User: Which surface does this nanobody cover on its target, the C2 tensin-type domain of the Dictyostelium discoideum phosphatidylinositol 3,4,5-trisphosphate 3-phosphatase cnrN?

Target: EFVLTFRSIELGPLTKDQANSLSFEIFEHAKEPILNFASSSNSIQIVPINNDNSESNNNNNNNNNNNNNNNNQQQQLYKIIILIQKKVQNDVLIRVYRGDTGKGKGKMKKQIFHLIFNIAFVNLDQCLFGMNEFDHFKSSKKYDPNLQMECRFQNN

Starting nanobody: QLQLVESGGGLVQAGGSMRLSCAASRNISNYHFGWHRQAPGKQRELVAKIIGRPPNYADSVKGRFTISRDNTKNTVYLQMNSLKVEDTAVYYCAALPRGSITVYWGQGTQVTVSS

Computed backbone of the complex, before any changes:
Amino acid sequence: EFVLTFRSIELGPLTKDQANSLSFEIFEHAKEPILNFASSSNSIQIVPINNDNSESNNNNNNNNNNNNNNNNQQQQLYKIIILIQKKVQNDVLIRVYRGDTGKGKGKMKKQIFHLIFNIAFVNLDQCLFGMNEFDHFKSSKKYDPNLQMECRFQNN
Amino acid sequence: QLQLVESGGGLVQAGGSMRLSCAASRNISNYHFGWHRQAPGKQRELVAKIIGRPPNYADSVKGRFTISRDNTKNTVYLQMNSLKVEDTAVYYCAALPRGSITVYWGQGTQVTVSS
């Protein structure tokens, strides 16, 4: 039938603590996960975001912020990059969790949101999902308001 | 239930042009549309879609194919120019209601490009 290669997921901006604590499950047909990632997996990269906000010559702030926020350094933000490179078909479910996902421990991970879509209608170059598209995101106020997920696909 | 009927396929020489049509059985304002194709012995592949603006295209057809829609006629089109033998396939129209994950498919129309 119709099959695409799911290349990667990017999720950000995140604080360092958030980026280090998130894990992911990706399901095809809402059955068995095709991928299960902890934040320490070799397939997950946590990358600092290098925006120009650190060196804009015209800080839109009326001042240099030297007085305003000398004690409040701008927190470094991060994005998570997950390399997948797996074939998928039909609907894809991505569940995002906070907490330890280790098996055999008594600790339960907490799902913070999920996202589901049919691959017949994803954008091949760039597929962006904003916070308003994340399902059951009750803790959203703890996250950057510009949080978004980018998924990349390609024809086989 | 949405029904989709493709038409406009047939035989065309390489370098030629052809326009496919996809007639929908109801108002299409709340649907996203796309075209897929399946060549003999190959897997079905995405060709073009309209979800928002601009339309999105597979690399193999960029610059040659154009997807468009006419909501007043409940019809979606695929204009195919500079056709190649590799474009030979059954072409399928696909529709996705906004806010849904259920895709409706047409029965397909054959396009054959001869050298």

Advisor: It covers mostly loops, chiefly target Ala120 to Asp125 and Phe2, along with strand residues including Asp91 and Asn118. Target Phe121 is central, touched by side chains from all three of the binder's CDR loops, while the binder's framework meets target Phe2, Ala120, Leu124 and Asp125. All structures and binding outcomes here are computational predictions, not measurements. Numbering runs sequentially along each chain and follows no antibody scheme.

User: With the starting nanobody as the current lead, what does Ile101Ser do?

Advisor: Binder Ile101, in CDR3, rests against target Asp91 and Ile116 and makes a backbone hydrogen bond to target Asn118. The calculation is about indifferent to the edit, so the lead stays. The mutant has no reliable placement on the target, leaving serine's contacts unknown.

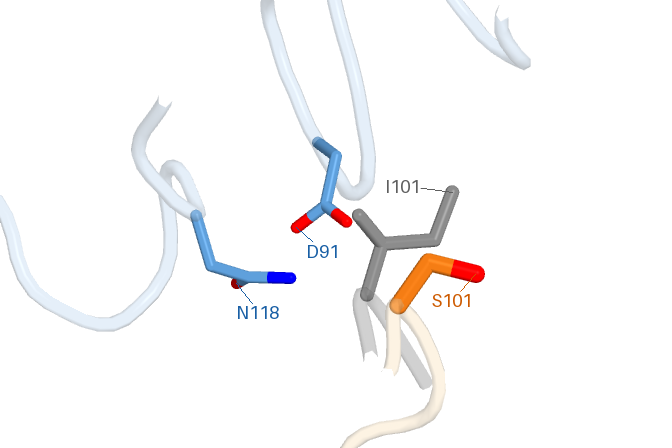
Ile101Ser near target Asp91 and Asn118, with the old binder overlaid on the new pose, the old side chain gray, the new one orange and target residues blue. In every panel, a dashed line is a polar contact in that particular model; the discussion ignores those that don't recur across predictions.

User: What about Ala58Leu?

Advisor: Binder Ala58, in CDR2, has no lasting contact with the target. Leucine is slightly disfavored by the calculation and is not kept. The predicted pose is uncertain, so contacts offer no explanation.

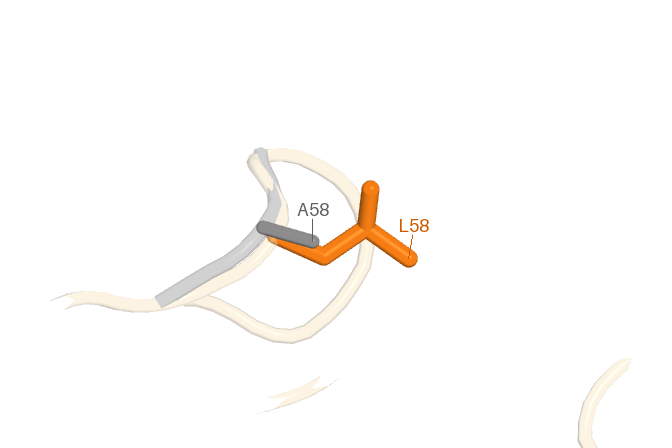
Ala58Leu in overlay, with no target residue close enough to draw.

User: And two aromatics, Ile51Phe/Ile101Phe?

Advisor: Binder Ile51, in CDR2, lies against target Phe121, and binder Ile101 against target Asp91 and Ile116. The pair makes little predicted difference and is set aside. Neither new ring can be located with confidence.

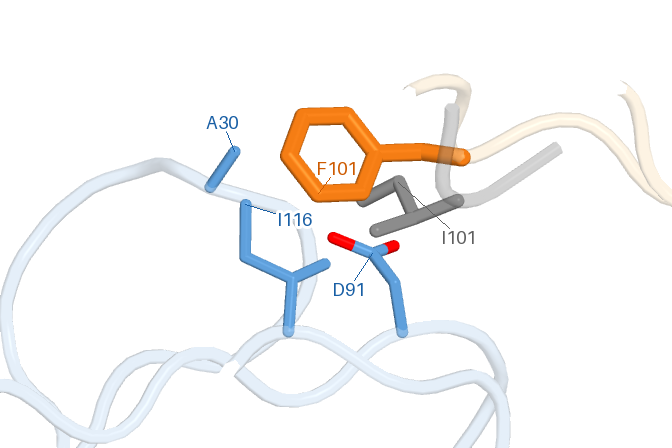
Ile101Phe in overlay, with target Ala30, Asp91 and Ile116.

User: How does His32Leu/Ile101Ser fare?

Advisor: Binder His32, in CDR1, presses on target Phe121, while binder Ile101 still meets target Asp91, Ile116 and Asn118. The modelled interface improves, and this mutant becomes the current lead.

Leu32 only grazes target Phe121, and Ser101 only grazes target Asp91 and Asn118. Elsewhere, binder Leu46 gains packing on target Phe121, and binder Asn56 and Gln43 gain hydrogen bonds to target Asn123 and the Asn156 backbone, respectively. Binder Ile51 and Ala94 leave target Phe121, and binder Val103 leaves target Asn118. Since Ile101Ser alone is neutral, His32Leu probably matters, by itself or with the serine, perhaps by letting the binder settle differently.

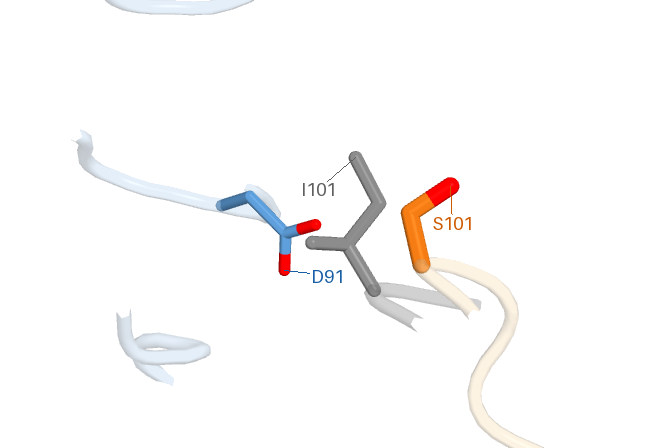
Ile101Ser in overlay, beside target Asp91.

User: What happens with Leu32Met/Tyr57His?

Advisor: Binder Leu32 brushes target Phe121, and binder Tyr57, in CDR2, makes a backbone hydrogen bond to target Asn123. The prediction hardly moves, so the lead stands. Met32 packs against target Phe121, and binder Gln43 and Ser101 gain packing too, but His57 scarcely reaches target Asn123. Binder Asn56 and Asp59 also lose their hydrogen bonds to target Asn123 and Asp125. Gains and losses may cancel.

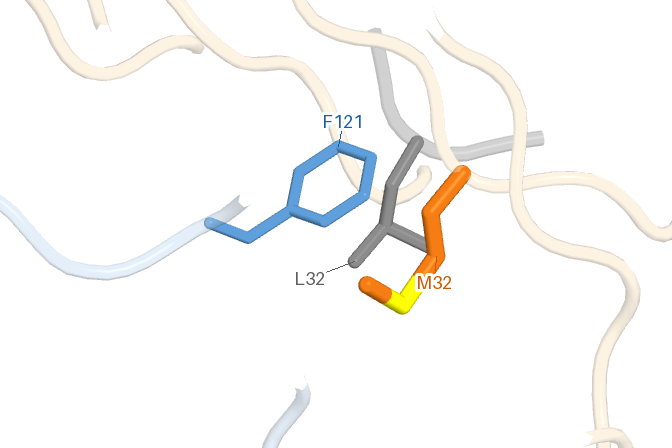
Leu32Met beside target Phe121.

User: And Gly34Phe/Asn56His?

Advisor: Binder Gly34, in CDR1, lightly touches target Phe121, and binder Asn56, in CDR2, hydrogen-bonds to target Asn123. The calculation strongly disfavors this mutant, and it is dropped. No dependable pose emerges. A large ring replacing glycine could crowd the site, though this pair cannot separate the two edits.

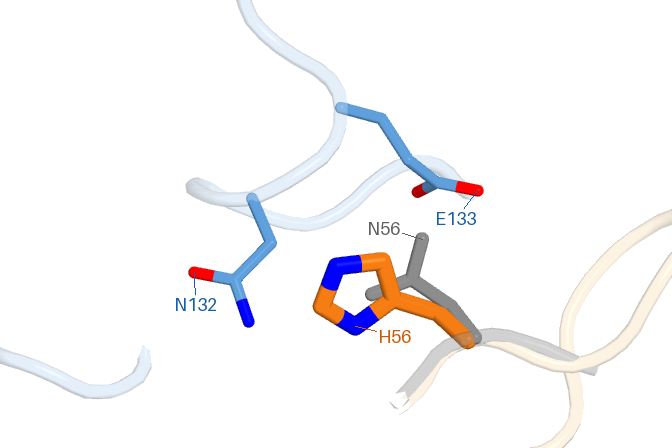
Asn56His in overlay, with target Asn132 and Glu133.

User: What does Leu96Asn/Pro97Ala do in CDR3?

Advisor: Binder Leu96 sits against target Asn118 and Phe121, while binder Pro97 has no lasting contact. These edits are expected to hurt and are not kept. The binder's position is unresolved, but a polar amide plausibly suits the target's aromatic ring less well than leucine does.

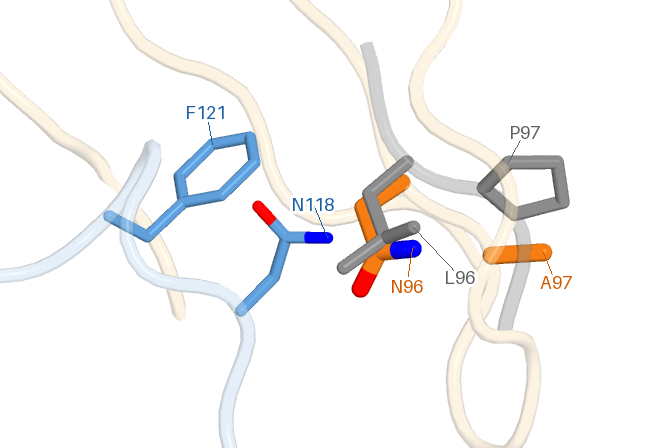
Leu96Asn/Pro97Ala with target Asn118 and Phe121.

User: How about Phe33Ile/Asn56His?

Advisor: Binder Phe33, in CDR1, skims target Phe121, and binder Asn56 bonds to target Asn123. The mutant comes out about level in the calculation and is not adopted. Ile33 still skims the ring, while His56 packs against target Asn123 and hydrogen-bonds to both it and Asp125. Among other shifts, binder Lys62 gains a salt bridge to target Asp125, but binder Tyr57 and Asp59 lose their backbone hydrogen bonds. Histidine is tolerated here, which makes Gly34Phe the likelier culprit earlier.

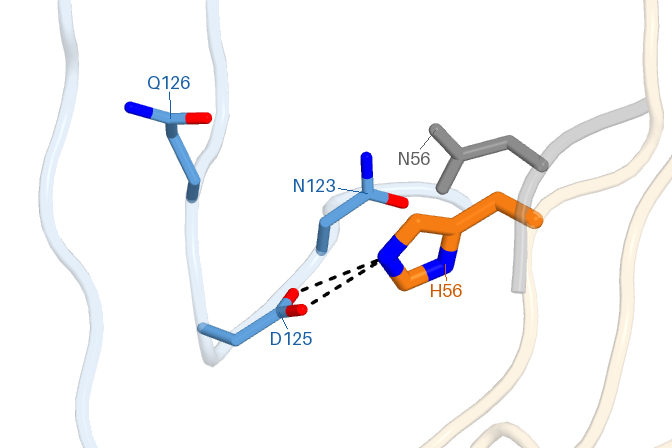
Asn56His with target Asn123, Asp125 and Gln126.

User: And Ser101Thr/Thr102Leu?

Advisor: Binder Ser101 just reaches target Asp91 and Asn118, and its CDR3 neighbor Thr102 has no steady partner. The modelled interface deteriorates, so both edits are discarded. Without a trustworthy pose, the cause is unclear.

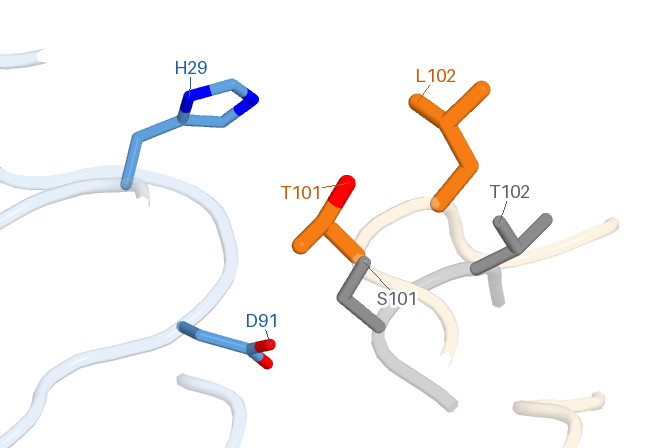
Ser101Thr/Thr102Leu with target His29 and Asp91.

User: What does Leu32Ile do alone?

Advisor: Binder Leu32 has only a glancing contact with target Phe121. Isoleucine is disfavored by the calculation, and leucine stays. The mutant lacks a settled pose. Branching nearer the backbone might fit poorly in this particular lead, but no contacts confirm that.

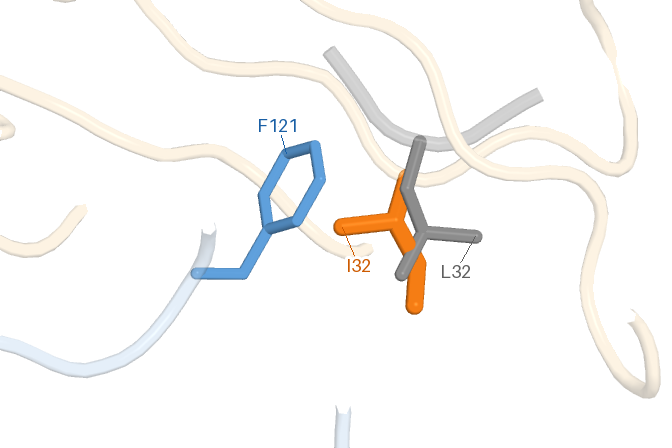
Leu32Ile beside target Phe121.

User: What about Phe33Val/Ser101Ile?

Advisor: Both binder residues make faint contacts, Phe33 with target Phe121 and Ser101 with target Asp91 and Asn118. The pair is expected neither to help nor to hurt, and the lead is unchanged. Val33 remains marginal, while Ile101 packs against target His29 and Asp91. Binder Leu32, Leu46 and Arg53 also gain packing, so extra contacts need not mean better predicted binding.

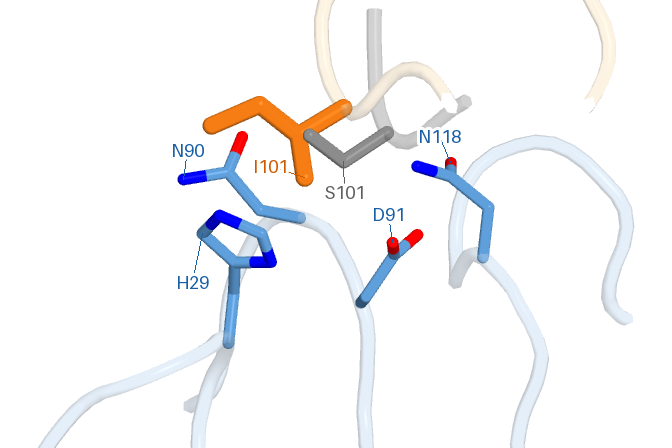
Ser101Ile with target His29, Asn90, Asp91 and Asn118.

User: And replacing two prolines, Pro54Arg/Pro97Ala?

Advisor: Neither binder Pro54, in CDR2, nor Pro97, in CDR3, touches the target consistently. The calculation strongly favors this mutant, which becomes the current lead. Arg54 and Ala97 have no steady contacts either, but binder Leu32 and Ala94 now pack against target Phe121, while binder Gln43 loses its bond to target Asn156. Proline restricts the backbone, so its removal may let the loops close around the ring. Neither edit can be credited alone, though the result casts suspicion on Leu96Asn in the earlier pair.

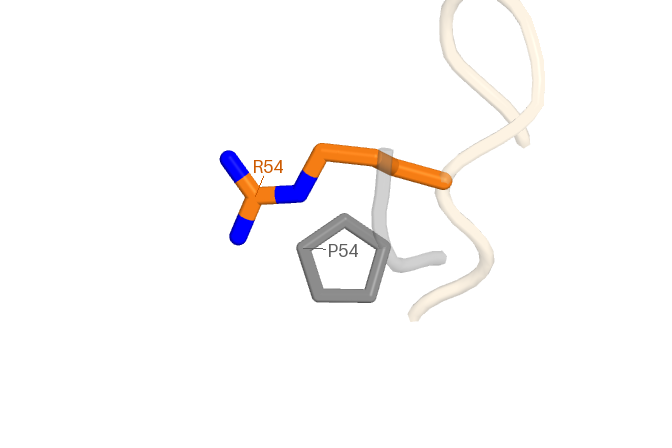
Pro54Arg, with no target residue near enough to draw.

User: How does Phe33Val/Ile51Glu fare?

Advisor: Binder Phe33 grazes target Phe121, and binder Ile51 now has no stable contact. The modelled interface improves slightly, and both edits join the current lead. Val33 still grazes the ring and Glu51 finds no steady partner, so contacts do not explain the gain.

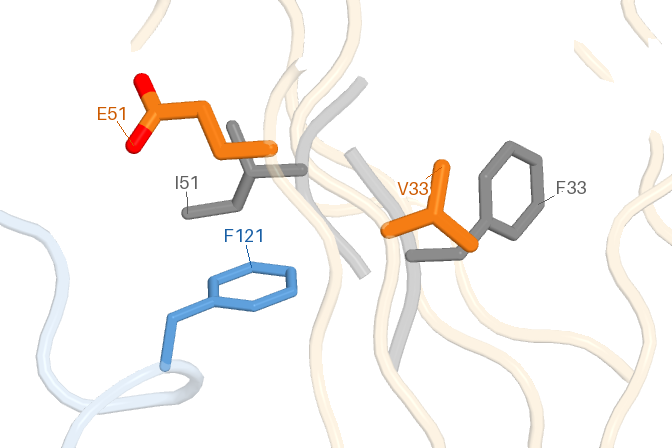
Phe33Val/Ile51Glu with target Phe121.

User: What happens with Leu32Glu/Asn56Ser?

Advisor: Binder Leu32 lies against target Phe121, and binder Asn56 hydrogen-bonds to target Asn123. The mutant is probably disfavored by the calculation and is left aside. Glu32 and Ser56 preserve those contacts, but binder Ala94 loses its packing on the ring. A charge beside that nonpolar surface may be costly, although the serine could also contribute.

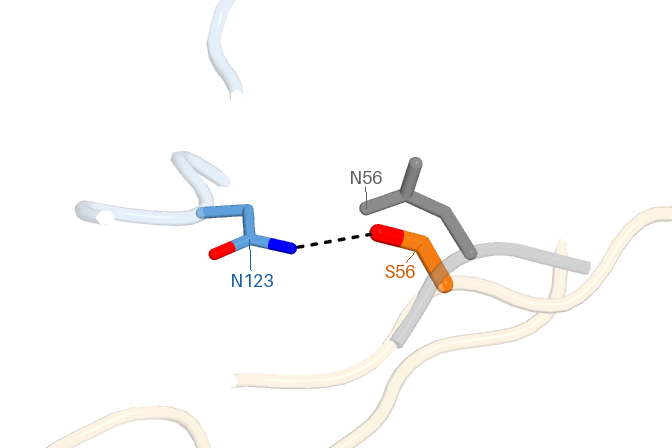
Asn56Ser beside target Asn123.

User: And Ala58Arg?

Advisor: In the current lead, binder Ala58 lightly touches target Asn123 and Asp125. The edit is expected to help and is carried forward. Arg58 packs against target Asp125 and forms a salt bridge with it. Leucine here is slightly disfavored in the starting design, which suggests that complementary charge matters more than bulk, though the backgrounds differ.

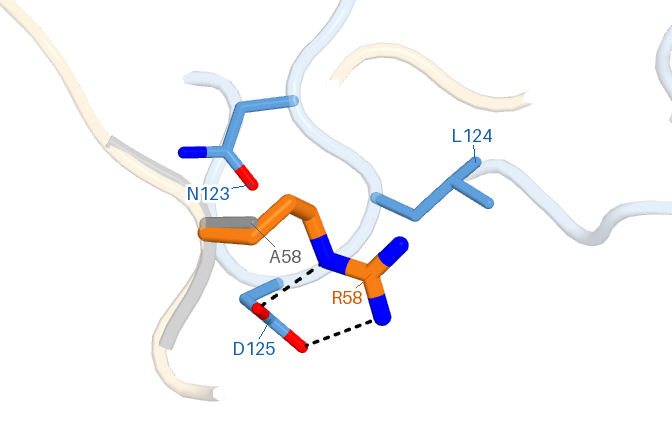
Ala58Arg with target Asn123, Leu124 and Asp125.

User: What about Leu32Val/Val33Trp?

Advisor: Binder Leu32 rests on target Phe121, which binder Val33 only brushes. The modelled interface is about as good as before, and the lead stays. Val32 keeps the packing, Trp33 adds no closer contact, and binder Ala94 loses its hold on the ring. Binder position 33 seems tolerant, perhaps because its side chain contributes little to the interface.

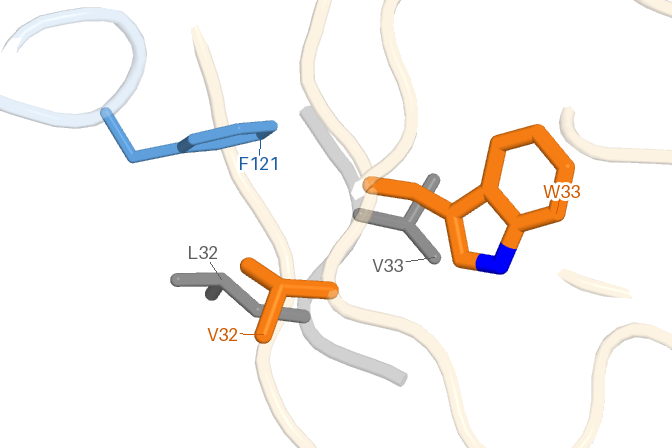
Leu32Val/Val33Trp with target Phe121.

User: How about Leu32Ile/Ser101Ile?

Advisor: Binder Leu32 packs against target Phe121, and binder Ser101 skims target Asp91 and Asn118. The calculation shows no real preference, so neither edit is kept. Ile32 lies against target Phe121 and Ile101 against target Asp91. The earlier penalty for Leu32Ile apparently depends on the surrounding sequence.

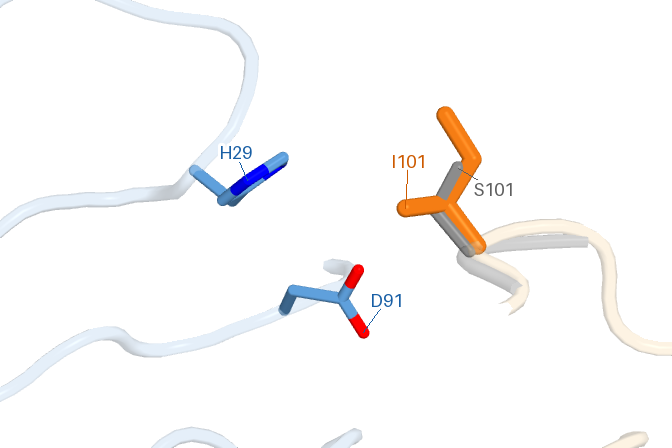
Ser101Ile with target His29 and Asp91.

User: And Leu32Lys/Ala94Tyr?

Advisor: Binder Leu32 and Ala94, the latter in CDR3, both press on target Phe121. The modelled interface deteriorates sharply, and the mutant is dropped. No reliable pose is found. A charge near the ring, a bulky tyrosine in alanine's space, or both could be responsible.

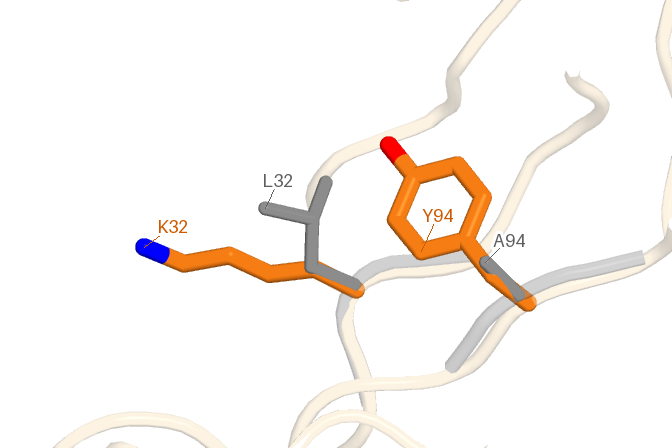
Leu32Lys/Ala94Tyr in overlay, with no target residue close enough to draw.

User: Which design is best overall?

Advisor: The best carries His32Leu/Phe33Val/Ile51Glu/Pro54Arg/Ala58Arg/Pro97Ala/Ile101Ser. The calculation strongly favors it over the start, and its interface is predicted with confidence.

Final nanobody: QLQLVESGGGLVQAGGSMRLSCAASRNISNYLVGWHRQAPGKQRELVAKIEGRRPNYRDSVKGRFTISRDNTKNTVYLQMNSLKVEDTAVYYCAALARGSSTVYWGQGTQVTVSS

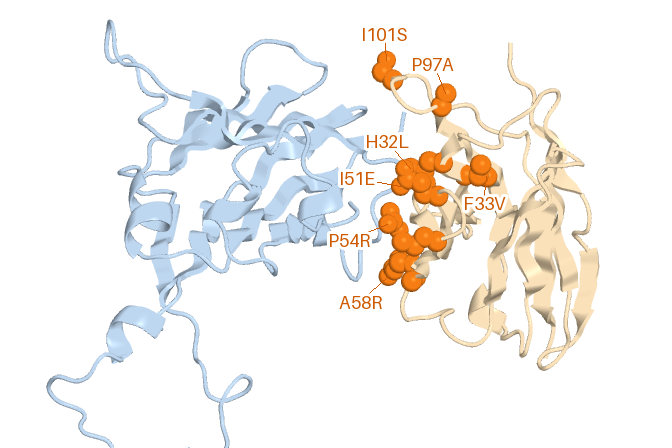
The final complex, with the target pale blue, the binder pale orange and side chains that differ from the start as orange spheres.

User: What does this target want from a binder?

Advisor: The predictions favor a largely nonpolar cradle for target Phe121, built from binder Leu32, Leu46, Ala94, Leu96 and Val103, with binder Lys49 adding packing and a hydrogen bond to its backbone. In the binder's framework, His36, Gln43, Arg44 and Trp105 cover the patch formed by target Phe2 and Ala120.

Along the polar part of the loop, the predictions favor hydrogen bonds to target Asn123, from a polar side chain at binder position 56 and through a backbone bond at binder Tyr57. They also favor a positive charge at binder position 58, facing target Asp125. Replacing binder prolines 54 and 97 together is favored even without direct contact, whereas position 33 tolerates varied nonpolar side chains and extra bulk at 101 brings no clear gain.

The predictions argue against large side chains at binder positions 34 and 94, a charge at 32 and a polar residue at 96, although each of those warnings is inferred from paired edits.